# Side-chain replacements in a minibinder against peptidase inhibitor I36

The binder covered a target surface built from β-strands and their neighbouring loops. An exposed strand edge offered backbone hydrogen bonds, and around it lay valines, asparagines, arginines and an aromatic loop. The target was a Streptomyces protein of peptidase inhibitor family I36, possibly a single domain of it. All structures and outcomes here are predictions, with no affinity measurements behind them.

Target sequence: MLVTAAALVMTSALATAPAQAGTVCNSGRLCLIRPGGETVNVVADSVPGCSTDGGRVFWGYEKLRNRSNRAFTVYHAGAELSRLDPGETISYNTEAVYTMCRWGF

Starting binder, 82 residues: MEFNPEIEEGYKEILFLQHSPESDLAVLVVEGEEEGEKYYFVQRWNKDLPFPLDEMAIEDLEKAKKFAEKVIKSGNQNQMPN

The binder's fourth strand paired with the target backbone at Gly22, Asn41 and Val43, while its C-terminal tail lay against target Arg34, Val40, Trp59 and Tyr61. A script chose the replacements, and each round was compared with the baseline, the best design up to that point.

## 1. E55Q and M56Q

Both replacements fell in the binder's fourth strand. Glu55 had formed a salt bridge with target Arg29 and a hydrogen bond with target Asn26, while Met56 rested against target Gly22 and Glu38.

The variant was inferior by the score and was dropped. Gln55 still hydrogen-bonded to both partners, and Gln56 bonded to Glu38 but left Gly22. A neutral amide may have been a poor substitute for the charge pair, although either replacement could have been responsible.

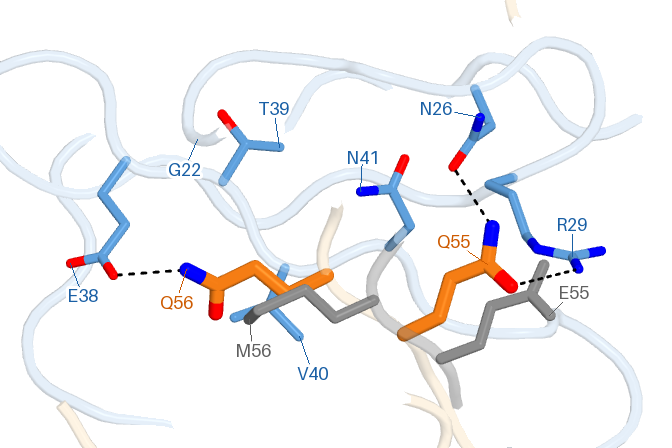
E55Q and M56Q near target Asn26, Arg29 and Glu38, with old side chains gray, new ones orange and target residues blue. Only one of the repeated predictions is pictured each time, with dashes for its possible hydrogen bonds; the description keeps to bonds found in a majority of the models.

## 2. F41W and N82Q

Phe41, in the binder's third strand, had touched only target Asn26. The terminal Asn82 had leaned on target Arg34.

The modelled interface improved, and both replacements entered the baseline. Trp41 spanned target Val24, Asn26 and Asn41, while Gln82 stayed against Arg34. Binder Glu55 lost its bond to Asn26. The broader indole plausibly covered this patch better than a phenyl ring, though it was not tested alone.

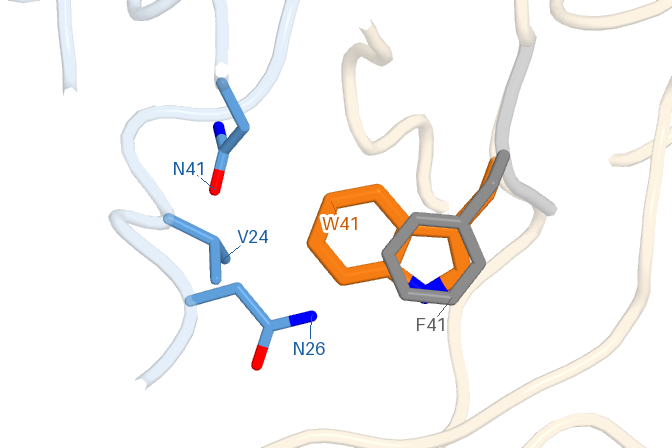
F41W beside target Val24, Asn26 and Asn41.

## 3. E8L and W41H

Binder Glu8, in a loop, had made a salt bridge with target Arg29, and Trp41 had covered target Val24, Asn26 and Asn41.

By the score this pair was far inferior. Leu8 found no lasting partner, His41 only grazed Asn26, and binder Tyr11 lost its hydrogen bond to Arg29. Removing a charge and shrinking a ring probably both cost something, so the baseline stood.

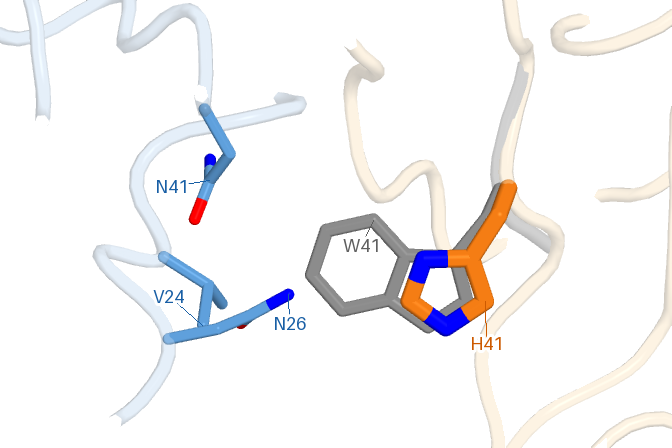
W41H beside target Val24, Asn26 and Asn41.

## 4. D54S and E59Q

Asp54, in the binder's fourth strand, had lain against target Val40 and Val42 and paired with target Arg56. Binder Glu59, in a loop, had no steady contact.

The modelled interface deteriorated sharply, and the variant was discarded. Ser54 kept only Val42, and Gln59 remained free of the target. Serine is short and uncharged, so the lost packing and salt bridge were the likelier cause.

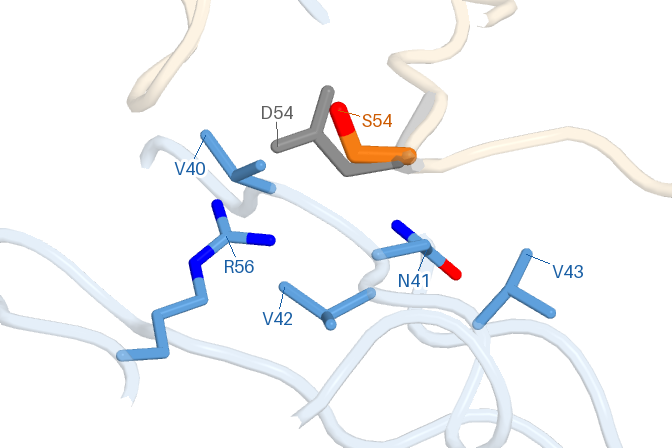
D54S near target Val40, Val42 and Arg56.

## 5. N76W and M80F

In the binder's tail, Asn76 had just brushed target Trp59. Met80 had packed against target Val40 and bonded through its backbone to target Arg34.

The result was far inferior to the baseline. Trp76 reached Val40, but Phe80 made no stable contact, and binder Glu8 and Tyr11 both let go of target Arg29. Two bulky rings may have rearranged the tail and disturbed the fit farther away.

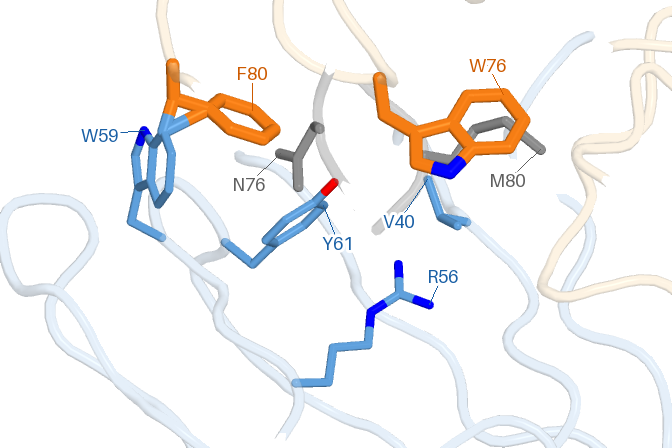
N76W and M80F near target Val40, Arg56 and Trp59, with the old binder laid onto the new pose.

## 6. F51H and N76G

Phe51, in the loop before the binder's fourth strand, had rested on target Asp45 and Ser46. Binder Asn76 had only skimmed target Trp59.

The score was essentially unchanged, and neither replacement was kept. His51 touched the same two residues, while Gly76 touched none. This polar patch apparently accepted either ring, and the asparagine seemed to contribute little.

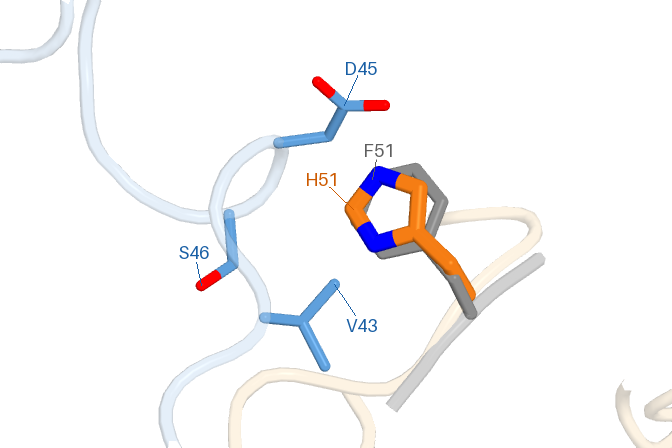
F51H beside target Val43, Asp45 and Ser46.

## 7. L53I and A57E

These positions helped pair the binder's fourth strand with the target. Leu53 had made backbone hydrogen bonds to target Val43 and Ser46, and Ala57 had bonded to the backbone of target Gly22 and touched target Val24.

A large deterioration of the modelled interface followed, leaving the baseline in place. The binder shifted, and neither new residue held a contact. Branching near the backbone at 53, or a long charged side chain at 57, may have obstructed the pairing.

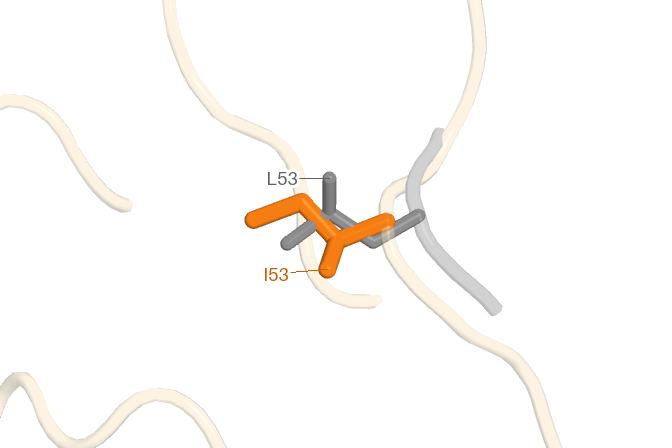
L53I, with the old binder laid onto the new pose and no target residue close enough to draw.

## 8. E34D and Q79T

Glu34, in the binder's second strand, had lain against target Val24 and Asn26. Gln79, in the tail, had bonded to the backbone of target Trp59 and packed against that residue and target Tyr61.

This variant scored level with the baseline and was not adopted. Asp34 retained only Val24, Thr79 hydrogen-bonded to Tyr61, and binder Asn78 gained a backbone bond to target Arg56. The new bonds may have offset the reach lost by shortening both side chains.

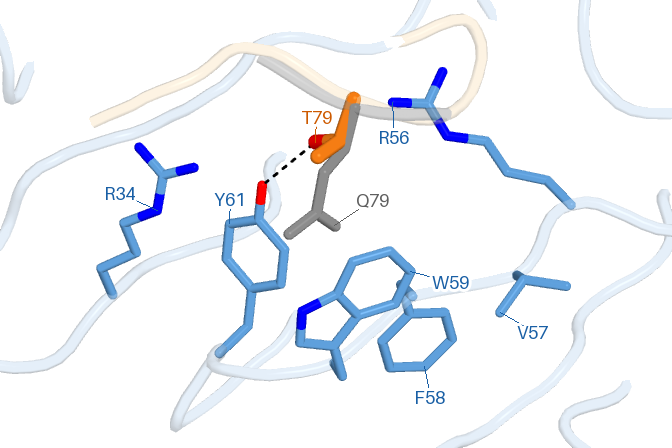
Q79T near target Arg56, Trp59 and Tyr61.

## 9. E8K and D54E

Binder Glu8 had paired with target Arg29. Binder Asp54 had paired with target Arg56 while touching target Val40 and Val42.

The variant proved far inferior by the score and was set aside. Glu54 preserved the aspartate's contacts, but Lys8 made none, and binder Tyr11 again lost Arg29. Placing a positive charge near that arginine was the more evident problem, although a cost from the longer acid could not be excluded.

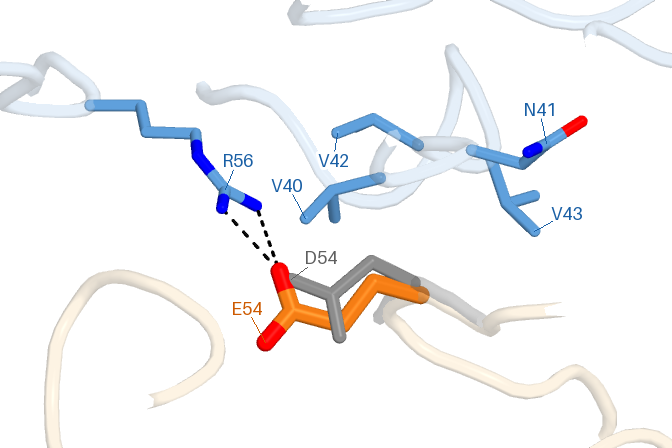
D54E near target Val40, Val42 and Arg56.

## 10. W41F and Q79Y

Binder Trp41 had covered target Val24, Asn26 and Asn41, and binder Gln79 had sat against target Trp59 and Tyr61.

The modelled interface deteriorated, so the baseline was retained. The restored Phe41 touched only Asn26. Tyr79 moved to target Arg34 and Val40, while binder Met80 and Gln82 lost their contacts there. The smaller ring at 41 and the displaced tail could each explain the decline.

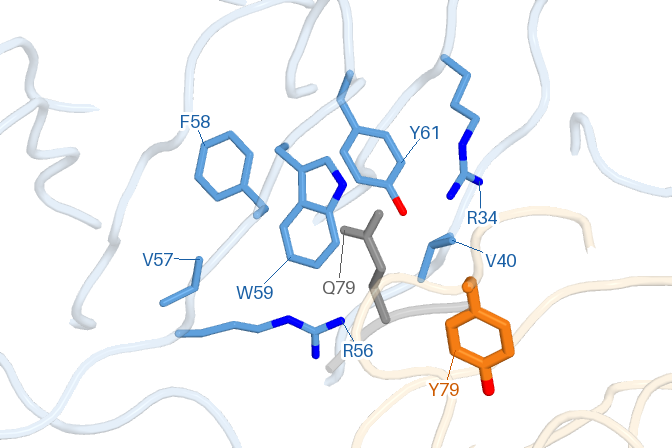
Q79Y near target Arg34, Val40, Trp59 and Tyr61.

## 11. Y39V and F51Q

Tyr39, in the binder's third strand, had touched target Val24. Binder Phe51 had lain on target Asp45 and Ser46.

The score hardly moved, and the pair was not carried forward. Val39 fell out of contact, while Gln51 packed against target Val43 and Asp45 and bonded to the latter's backbone. Either both rings were dispensable, or the glutamine made up for the missing tyrosine.

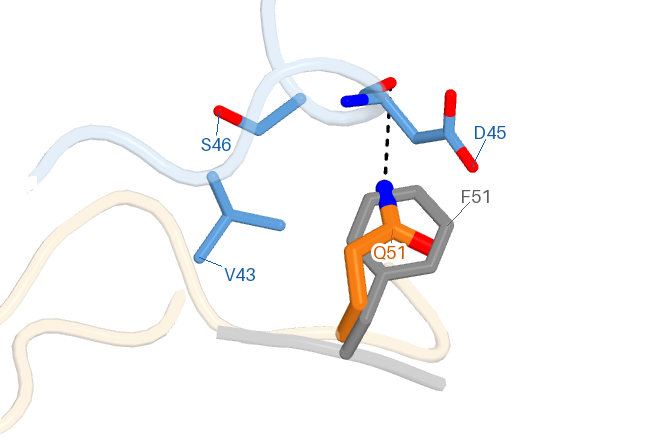
F51Q beside target Val43, Asp45 and Ser46.

## 12. W41V and Q79E

Binder Trp41 had spread over target Val24, Asn26 and Asn41. Binder Gln79 had touched target Tyr61 and bonded to the backbone of target Trp59.

This combination was far inferior and was abandoned. Val41 made no lasting contact, and Glu79 held Tyr61 but left Trp59. Nearby, binder Tyr39 lost target Val24 and Tyr11 lost target Arg29. Valine was probably too small to fill the indole's place, though the added charge may also have mattered.

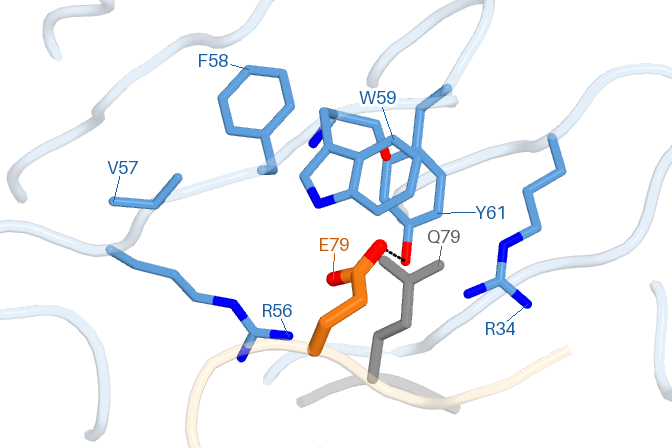
Q79E near target Trp59 and Tyr61.

## 13. K63R and N78R

Lys63, in the binder's helix, had touched target Ala19. Asn78, in the tail, had rested against target Trp59.

The modelled interface neither improved nor deteriorated appreciably, and the baseline stayed. Arg63 only grazed Ala19, while Arg78 reached target Val57 as well as Trp59. Arginine can lie along an aromatic ring, but the added contact brought no net gain.

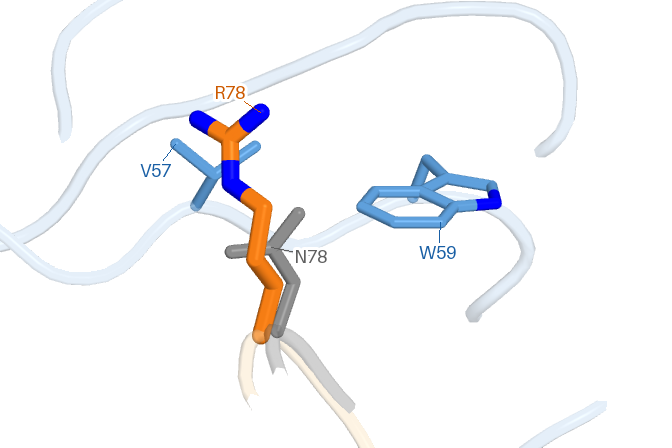
N78R beside target Val57 and Trp59.

## 14. H19E and F51M

His19, in the binder's first strand, had no regular contact with the target. Binder Phe51 had touched target Asp45 and Ser46.

The variant was superior by the score and became the baseline. Met51 added target Val43 to those contacts, and binder Tyr39 and Glu59 now reached target Ala21, although Leu53 and Glu55 lost some packing. Flexible methionine may have followed the surface better than a rigid ring. Glu19 made no contact, but an indirect contribution remained possible.

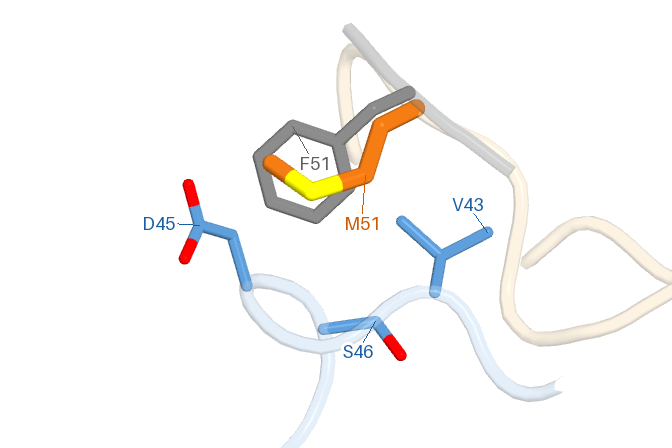
F51M beside target Val43, Asp45 and Ser46.

## 15. M51Q and P81E

Binder Met51 had spanned target Val43, Asp45 and Ser46, while Pro81, in the tail, had lightly touched target Arg34.

The modelled interface deteriorated, and both replacements were rejected. Gln51 kept only Val43, Glu81 merely brushed target Trp59, and binder Gln82 lost Arg34. Glutamine had been tolerated in place of phenylalanine in round 11, so it may simply have lacked methionine's advantage. Removing proline may also have loosened the tail.

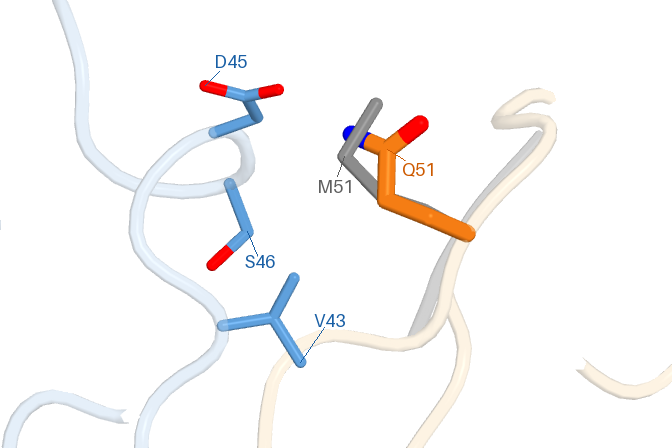
M51Q beside target Val43, Asp45 and Ser46.

## 16. D54S and Q79K

Binder Asp54 had engaged target Val40, Val42 and Arg56, and binder Gln79 had lain against target Trp59 and Tyr61.

By the score the variant was far inferior, and the baseline held. No reliable binding arrangement was predicted, so new contacts could not be assigned. Ser54 had now accompanied two large declines, which suggested that the aspartate mattered, though Lys79 may have added to the damage.

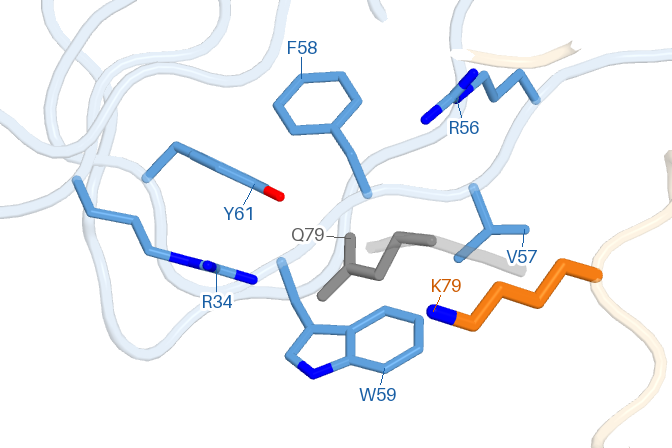
Q79K near target Arg56, Trp59 and Tyr61, with the variant laid onto the earlier design's pose.

## 17. D54P and N76R

Binder Asp54 had bridged to target Arg56 from within the paired strand, and binder Asn76 had been at the fringe of target Trp59.

The modelled interface deteriorated severely, with no dependable placement of the binder, and the variant was dropped. Proline lacks both the charge and a backbone NH, and it fits poorly in strands. That offered a likely explanation, although Arg76 was not tested separately.

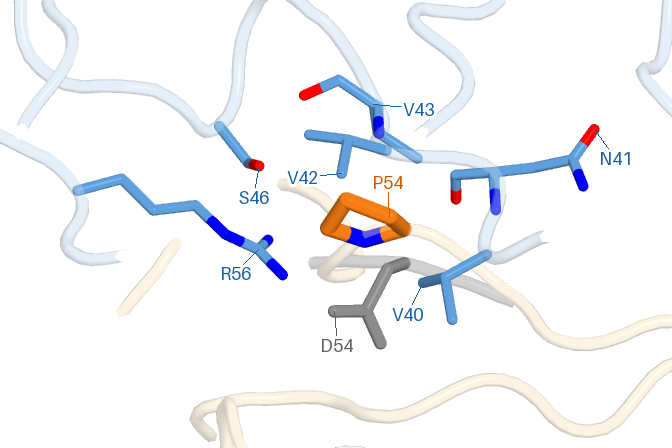
D54P near target Val40, Val42 and Arg56, with the variant laid onto the earlier design's pose.

## The resulting design

The best design came from round 14 and carried H19E, F41W, F51M and N82Q. It was far superior to the start by the score, and its interface was predicted with confidence.

Final binder: MEFNPEIEEGYKEILFLQESPESDLAVLVVEGEEEGEKYYWVQRWNKDLPMPLDEMAIEDLEKAKKFAEKVIKSGNQNQMPQ

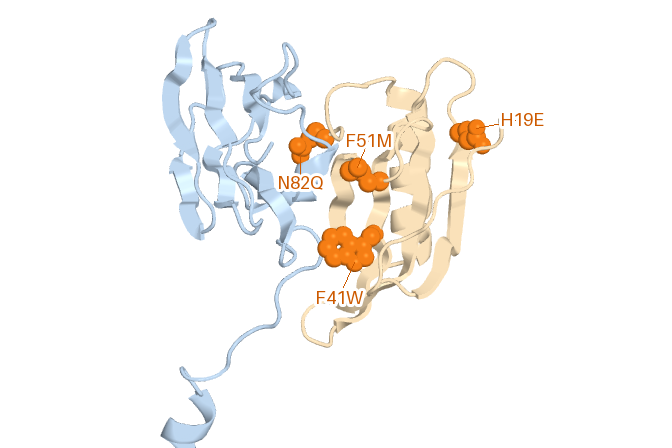
The final complex, with the target pale blue, the binder pale orange and side chains that differ from the start as orange spheres.

## What this target wants from a binder

Because replacements came in pairs, the preferences at single positions are inferences. The predictions favored an intact binder strand from Leu53 to Ala57, paired with target Asn41 and Val43. They also favored acids facing the target's arginines: Glu8 and Glu55 for Arg29, and Asp54 for Arg56.

For packing, the models preferred a broad aromatic, Trp41, over target Val24, Asn26 and Asn41, and a flexible hydrophobic side chain, Met51, across target Val43, Asp45 and Ser46. In the tail, they favored keeping Gln79 at target Trp59 and Tyr61, although threonine was tolerated, and Met80 and Gln82 near target Arg34. Binder positions 34, 39, 63 and 78 appeared more permissive.

The predictions argued against neutralizing or reversing the three acids, shrinking residue 41, and crowding the tail with aromatic rings. They also disfavored proline at 54 and the combination of a β-branched residue at 53 with a long acid at 57.